The target was the transposon-transfer assisting protein from Bacillota, possibly a single domain of it.

Target sequence: MRFTDDEWMLMMLYSPGTRTGLIAELQTMQKSLTGRDRNLRRWTASLLTKLAEMTDAEYGALDLYPDE

Starting nanobody, numbered sequentially along the chain: QVQLVESGGGSVQAGGSLRLSCAASGSTFIILSAGWFRQAPGKEREGVAALRADGSSTYYANSVKGRFTVSLDNAKNTVYLQMNSLKPEDTALYYCAALITVYDPYLGSTKDLYWGQGTQVTVSA

Predicted starting complex, target first:
Amino acid sequence: MRFTDDEWMLMMLYSPGTRTGLIAELQTMQKSLTGRDRNLRRWTASLLTKLAEMTDAEYGALDLYPDE
Amino acid sequence: QVQLVESGGGSVQAGGSLRLSCAASGSTFIILSAGWFRQAPGKEREGVAALRADGSSTYYANSVKGRFTVSLDNAKNTVYLQMNSLKPEDTALYYCAALITVYDPYLGSTKDLYWGQGTQVTVSA
């Protein structure tokens, strides 16, 4: 699974450390976006598709845990 | 429109410290979150550190945990990366990025991700 630099930055910014948690964060963002937010709408949709296609173990290997 | 400009790069010996700055300037805007990427010659670009502006979340790559600190000064609209205990493998071009809402009084707000041009960090043995 490959991510663009923009997608990776969004994952770094919003990941709570779990795949399902990131899906929930991205779904919340998606509901707040307007037609003017073209890039974020595209990237959020792409990320949700990719996250749905991966396992929790594959997500864990990405090392996207926030610092405590 | 908004510009991100990095500064603070340079050359240091292993064990040294550097502080990178990323200043945002332009029209009316709010920084929502920001972070740092780096790219060494011949390697893929990698994420280094990130934070949300409200302080709710901070992220560090495993390779920099305990050595680097990301922070944001909202009054100056500037994102910092304090890099301590530098190693030769930290040598790279460092880019900042920020998720920003820009306000236009006629068109409304737009959220987008902005990237800087990069600042070089070189760590010699």

The structures, and every verdict on whether an edit helped binding, came from computation rather than experiment.

The first candidate carried Asp112Ser in CDR3 and was predicted to destabilize the complex severely. Asp112 had rested against the target's Asn39 and hydrogen bonded to it, whereas serine found no lasting partner. A backbone hydrogen bond from the binder's Thr58 to target Asp67 also disappeared. Serine was probably too short to replace the carboxylate, and the starting design remained the current lead.

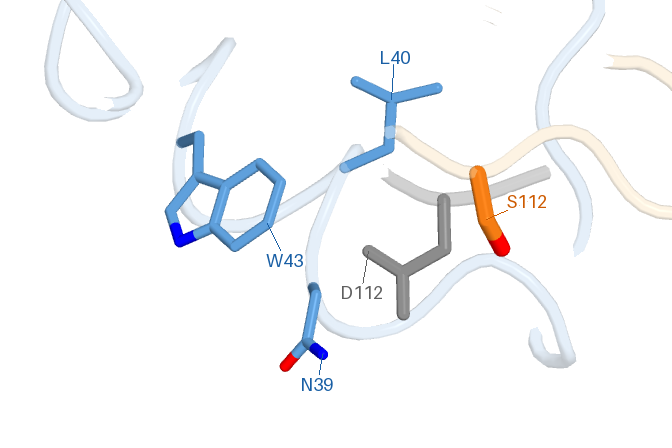
Asp112Ser with target Asn39, Leu40 and Trp43, showing the old side chain in gray, the new one in orange and the target's residues in blue. Here and below, any dashes link polar atoms that lie close in one sampled model; a bond that most other predictions lack is treated as absent in the text.

With Thr58Val in CDR2, predicted affinity was essentially unchanged. Valine, which has threonine's shape without its hydroxyl, kept the backbone hydrogen bond to target Asp67 and added some contact with that residue. The hydroxyl seemed dispensable, but the edit was not adopted here.

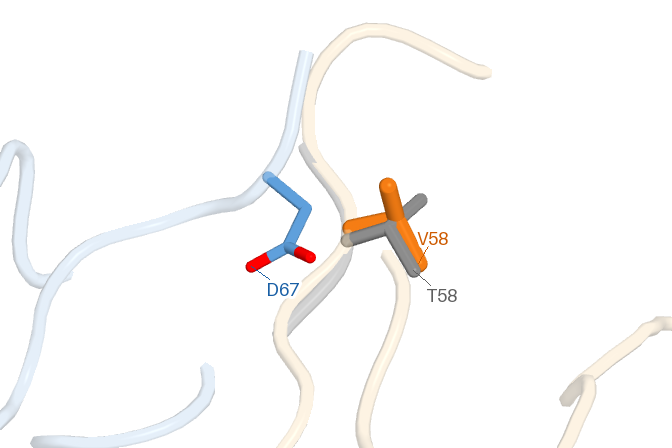
Thr58Val beside target Asp67.

Three CDR2 edits together, Ala50Pro, Arg52Tyr and Thr58Ala, made a much poorer predicted binder. Pro50 still touched target Met12 but no longer Leu13. Tyr52 hydrogen bonded to the backbone of target Leu13 and Ser15, giving up arginine's contacts with Tyr14 and its salt bridge to Glu25. Ala58 lost the bond to target Asp67, and the binder's Phe37 and Tyr59 shed hydrophobic contacts. Such scattered losses suggested a shifted fit, though no single edit could be blamed.

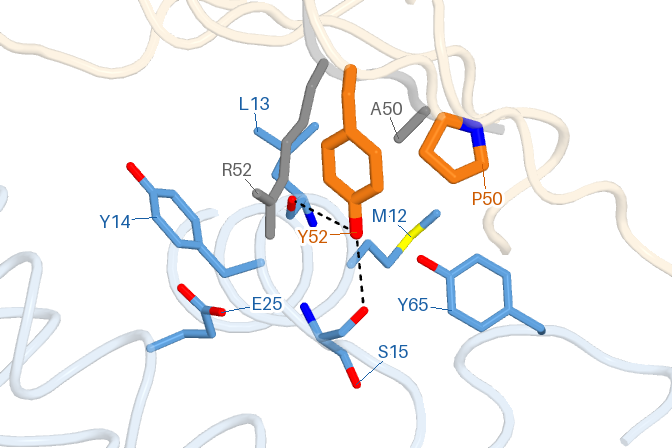
Arg52Tyr and Ala50Pro with target Met12, Leu13, Tyr14, Ser15 and Glu25.

Ser109Ile in CDR3 left the predicted stability of the complex about where it had been. Serine had made a backbone hydrogen bond to target Arg36, while isoleucine only grazed Arg36 and Asp37. That bond apparently mattered little by itself, and the current lead stayed the same.

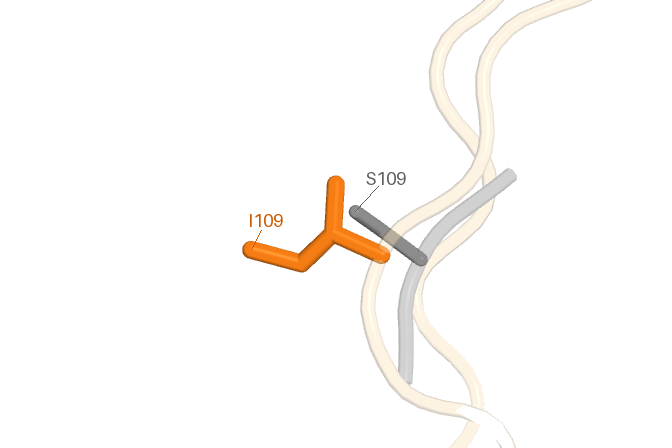
Ser109Ile, with no target residue close enough to be drawn.

The next candidate combined Arg52Trp and Thr58Val in CDR2 with Lys111Ala in CDR3, and its predicted affinity was higher. Trp52 gave up the salt bridge to target Glu25 and the hydrogen bond to Tyr14, but kept the bond to Leu13's backbone and lay against both Leu13 and Tyr14. Val58 behaved as before. Ala111 retained the backbone bond to target Asp37 while losing lysine's contact with Leu40. Elsewhere, the binder's Leu113 reached target Leu10, and its Leu99 left Tyr14.

A broad indole ring covering two hydrophobic residues was a plausible source of the gain, particularly as Thr58Val had been neutral alone, but Trp52 was never tested by itself. All three edits went into the current lead.

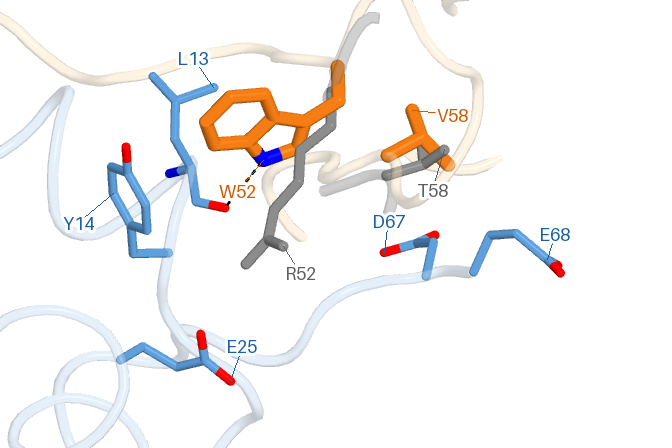
Arg52Trp and Thr58Val with target Leu13, Tyr14, Glu25 and Asp67.

Leu51Asn and Tyr59Glu in CDR2, along with Thr110Leu in CDR3, gave a far poorer predicted binder. The complex could not be modelled reliably, so the new contacts were unknown. Previously, Leu51 had only brushed target Leu13, Tyr59 had sat against Met12 and Leu64, and Thr110 had hydrogen bonded to Arg36. Putting a carboxylate on a hydrophobic patch next to the target's acidic Asp63 was one possible cause, though the other edits could have contributed.

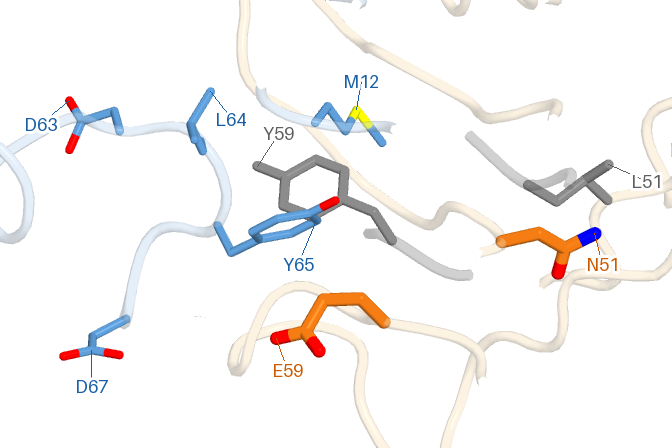
Tyr59Glu and Leu51Asn with target Met12, Asp63, Leu64, Tyr65 and Asp67.

Ser57Arg, a single edit in CDR2, was predicted to stabilize the complex. Serine had scarcely reached target Leu13. The much longer arginine hydrogen bonded to the backbone of target Tyr14, leaned on Pro66 and formed a salt bridge with Glu25. In effect, it recovered from a new position the polar interactions given up with Arg52, while Trp52 stayed in place. This candidate became the current lead.

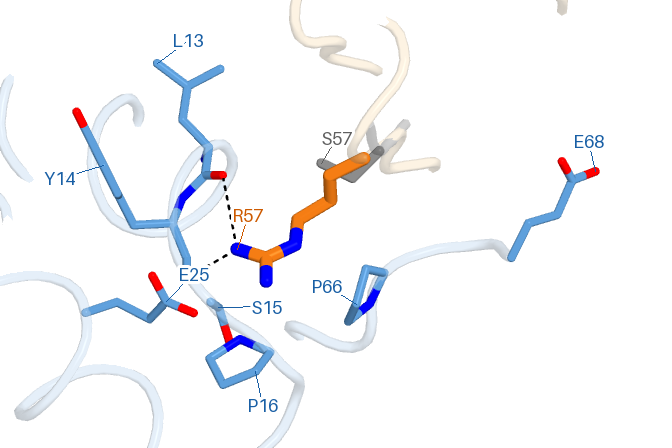
Ser57Arg with target Tyr14, Ser15, Pro16, Glu25 and Pro66.

After Ser33Phe in CDR1, predicted affinity was much lower. Serine had been in contact with target Leu13, and with phenylalanine no trustworthy binding arrangement emerged. An aromatic ring might seem a good partner for leucine, but there was probably no room for one here. The edit was dropped.

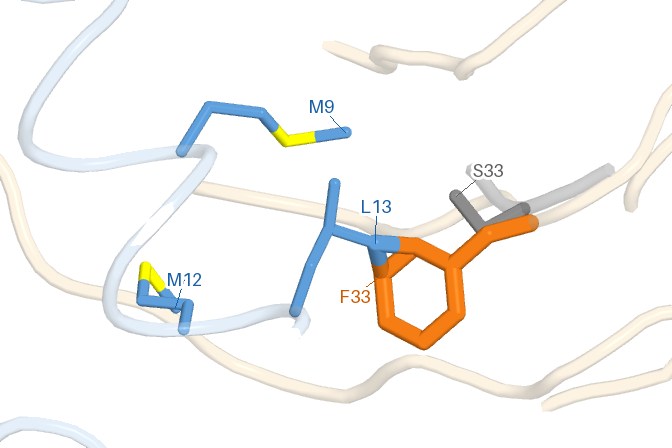
Ser33Phe with target Met9, Met12 and Leu13.

Arg57Ser, together with Val102Asp and Gly108Ser in CDR3, was predicted to destabilize the complex strongly. Returning to serine removed the interactions with target Tyr14, Glu25 and Pro66. Position 102 stayed clear of the target and position 108 only skimmed Arg36, before and after. Nearby, however, the binder's Leu107 and Ser109 lost their backbone bonds to Arg36, although Thr110 gained contact with it, and Leu113 left target Leu10. Losing the arginine likely explained part of the drop, and a change in CDR3's shape may have added to it.

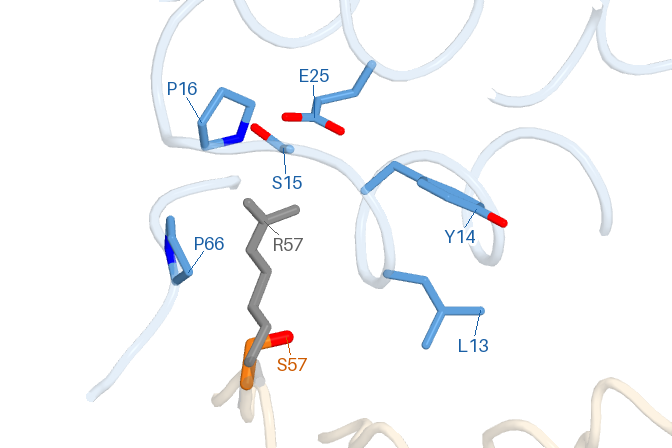
Arg57Ser with target Tyr14, Ser15, Pro16, Glu25 and Pro66.

Ser33Gly produced a better predicted binder. Glycine itself hardly touched target Leu13, but the binder's Leu99 now made contact there, and its Arg57 gained target Ser15 and Pro16. A contact between binder Lys65 and target Asp67 was lost. Taken with the phenylalanine result, this suggested that removing the side chain let the surrounding residues settle closer to the target. Gly33 was carried forward in the current lead.

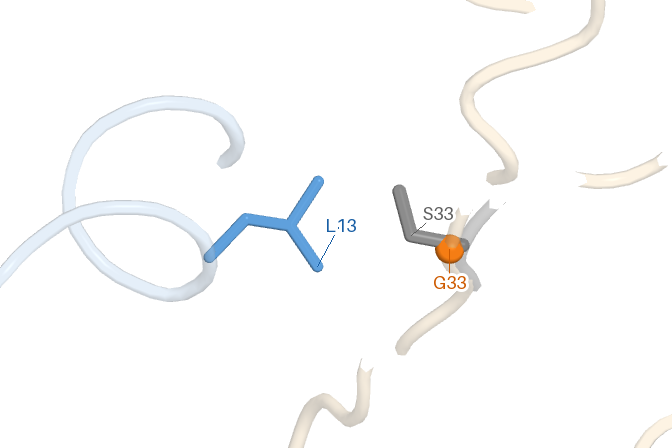
Ser33Gly beside target Leu13.

The CDR3 edits Leu107Met, Thr110Ile and Ala111Lys together made no real difference to predicted affinity. Positions 107 and 111 kept their backbone hydrogen bonds to target Arg36 and Asp37, respectively. Ile110 traded a hydrogen bond to Arg36 for packing, and Lys111 regained target Leu40. Bonds made through the backbone can survive a change of side chain, which may explain the tolerance. None of these edits was kept.

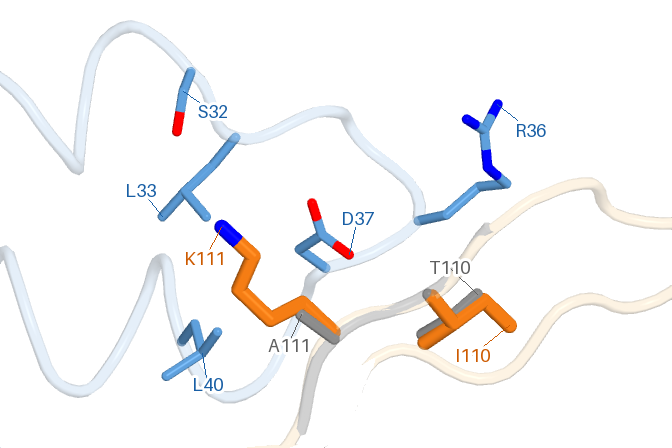
Ala111Lys and Thr110Ile with target Arg36, Asp37 and Leu40.

A candidate with Trp52Phe, Arg57Ser and Val58Pro was a poorer predicted binder than the current lead. Phe52 still covered target Leu13 and Tyr14 but, lacking the indole NH, made no hydrogen bond to Leu13's backbone. Ser57 lost all of arginine's interactions, including the Glu25 salt bridge, and merely grazed target Asp67 and Glu68. Pro58 preserved the backbone bond to Asp67. The decline fitted the earlier evidence for Arg57, though its share could not be separated out.

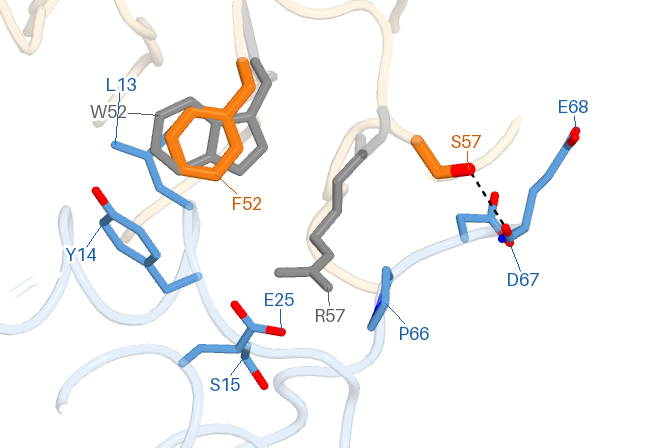
Arg57Ser and Trp52Phe with target Leu13, Tyr14, Ser15, Glu25 and Pro66.

Leu113Ile in CDR3 was predicted to leave the complex about as stable as before. Isoleucine kept leucine's contacts with target Asp6, Met9, Leu10 and Trp43 and added Leu40, while the binder's Trp115 lost Met9. This mostly hydrophobic patch seemed to accept either isomer, and leucine stayed.

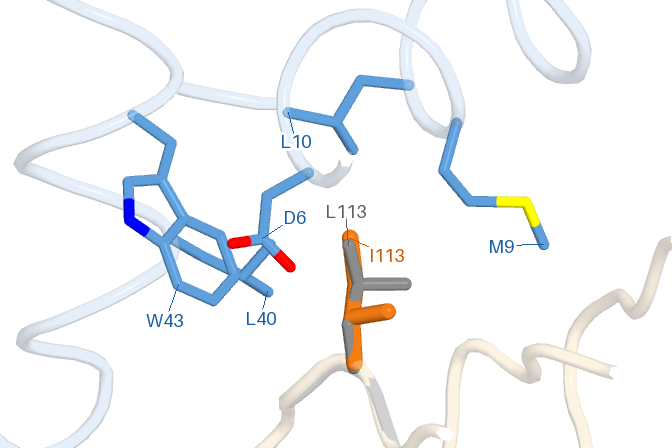
Leu113Ile with target Asp6, Met9, Leu10, Leu40 and Trp43.

Predicted affinity also held level with Ala50Val in CDR2. Alanine had touched only target Met12, whereas valine reached Met9 and Leu13 too. Meanwhile, the binder's framework residue Asn62 lost its backbone bond and packing with target Asp63. The gain and loss may have cancelled, and the current lead kept alanine.

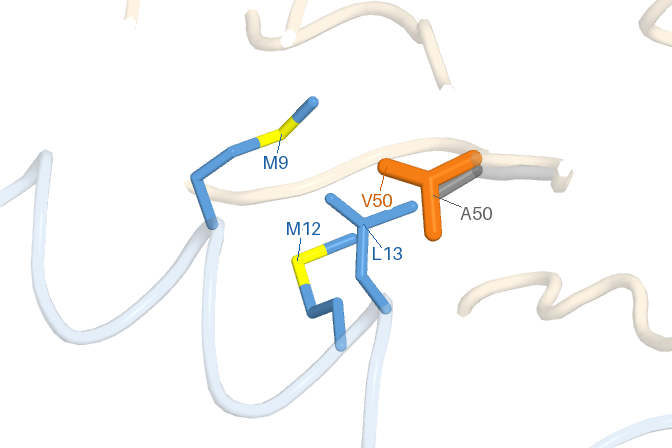
Ala50Val with target Met9, Met12 and Leu13.

Combining Val58Arg, Asp112Leu and Leu113Tyr lowered predicted affinity sharply. Arg58 maintained the backbone bond to target Asp67, but Leu112 lost hold of Asn39. Tyr113 stayed against target Met9, Leu10 and Trp43 and hydrogen bonded to Leu10's backbone, while leaving Asp6. The binder's Leu99, Ser109 and Trp115 each lost an interaction too. Removing Asp112 was a likely contributor given the serine result, and the bulkier tyrosine may have displaced its neighbors.

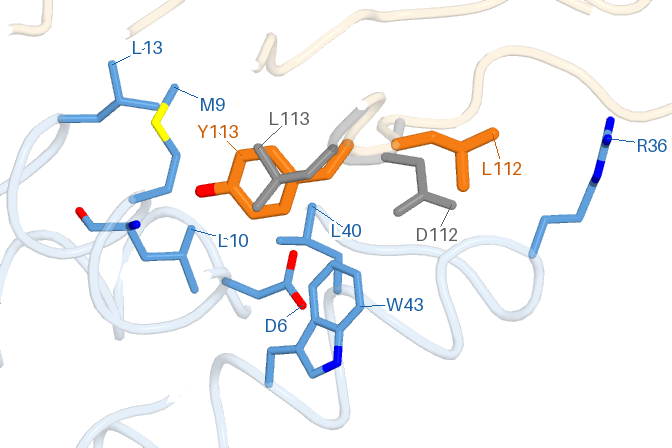
Leu113Tyr and Asp112Leu with target Asp6, Met9, Leu10, Leu40 and Trp43.

Asp112Ile on its own was predicted to destabilize the complex. Isoleucine made no persistent target contact, so both the hydrogen bond and the packing with Asn39 went. The binder's Thr110 gained a hydrogen bond to target Asp37, while its Leu113 lost Leu10. Serine, leucine and isoleucine had all failed to engage Asn39, suggesting that aspartate's polar chemistry mattered as well as its reach.

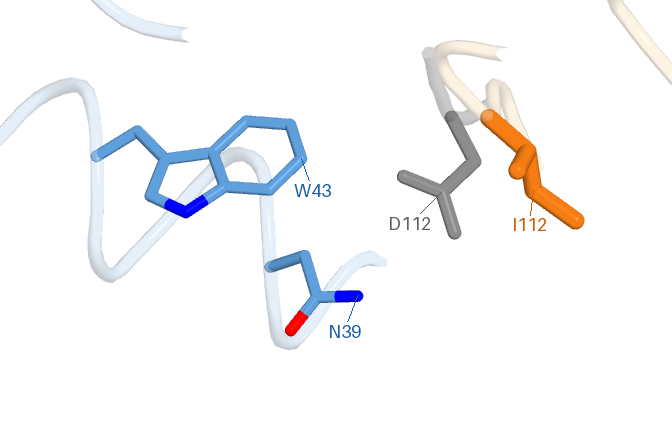
Asp112Ile with target Asn39 and Trp43.

The best design overall was therefore the current lead established by Ser33Gly, carrying that edit plus Arg52Trp, Ser57Arg, Thr58Val and Lys111Ala. It was a far better predicted binder than the starting nanobody, with a confidently modelled interface.

Final sequence: QVQLVESGGGSVQAGGSLRLSCAASGSTFIILGAGWFRQAPGKEREGVAALWADGSRVYYANSVKGRFTVSLDNAKNTVYLQMNSLKPEDTALYYCAALITVYDPYLGSTADLYWGQGTQVTVSA

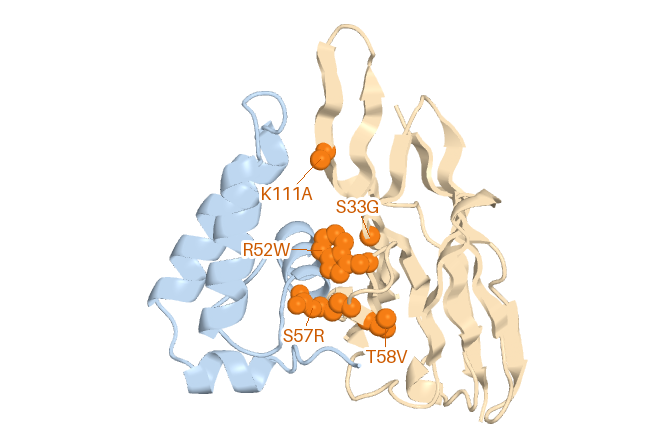
The whole final complex, with the target in pale blue, the binder in pale orange and the side chains that differ from the start as orange spheres.

Overall, the predictions favored hydrophobic cover for the target's Trp8, Met9, Leu10, Met12, Leu13, Tyr14, Leu40 and Trp43. The binder supplied it with aromatics at 37, 52, 59 and 115, small residues at 50 and 97, Leu99, and leucine or isoleucine at 113. Around that surface, the best-supported polar choices were Arg57, reaching target Glu25 and the Tyr14 backbone, and Asp112, paired with target Asn39. The framework salt bridges from Glu44 and Arg45 to target Arg2 and Asp5 were present at both start and finish but were never tested. Positions 58, 107 and 111 bonded through their backbones and appeared more forgiving of side-chain changes.

The predictions favored glycine at binder position 33 and argued against bulk there, against shortening Arg57 to serine, and against replacing Asp112 with a small or hydrophobic residue. Proline at 50, glutamate at 59 and tyrosine at 113 were also suspect, although each appeared only alongside other edits.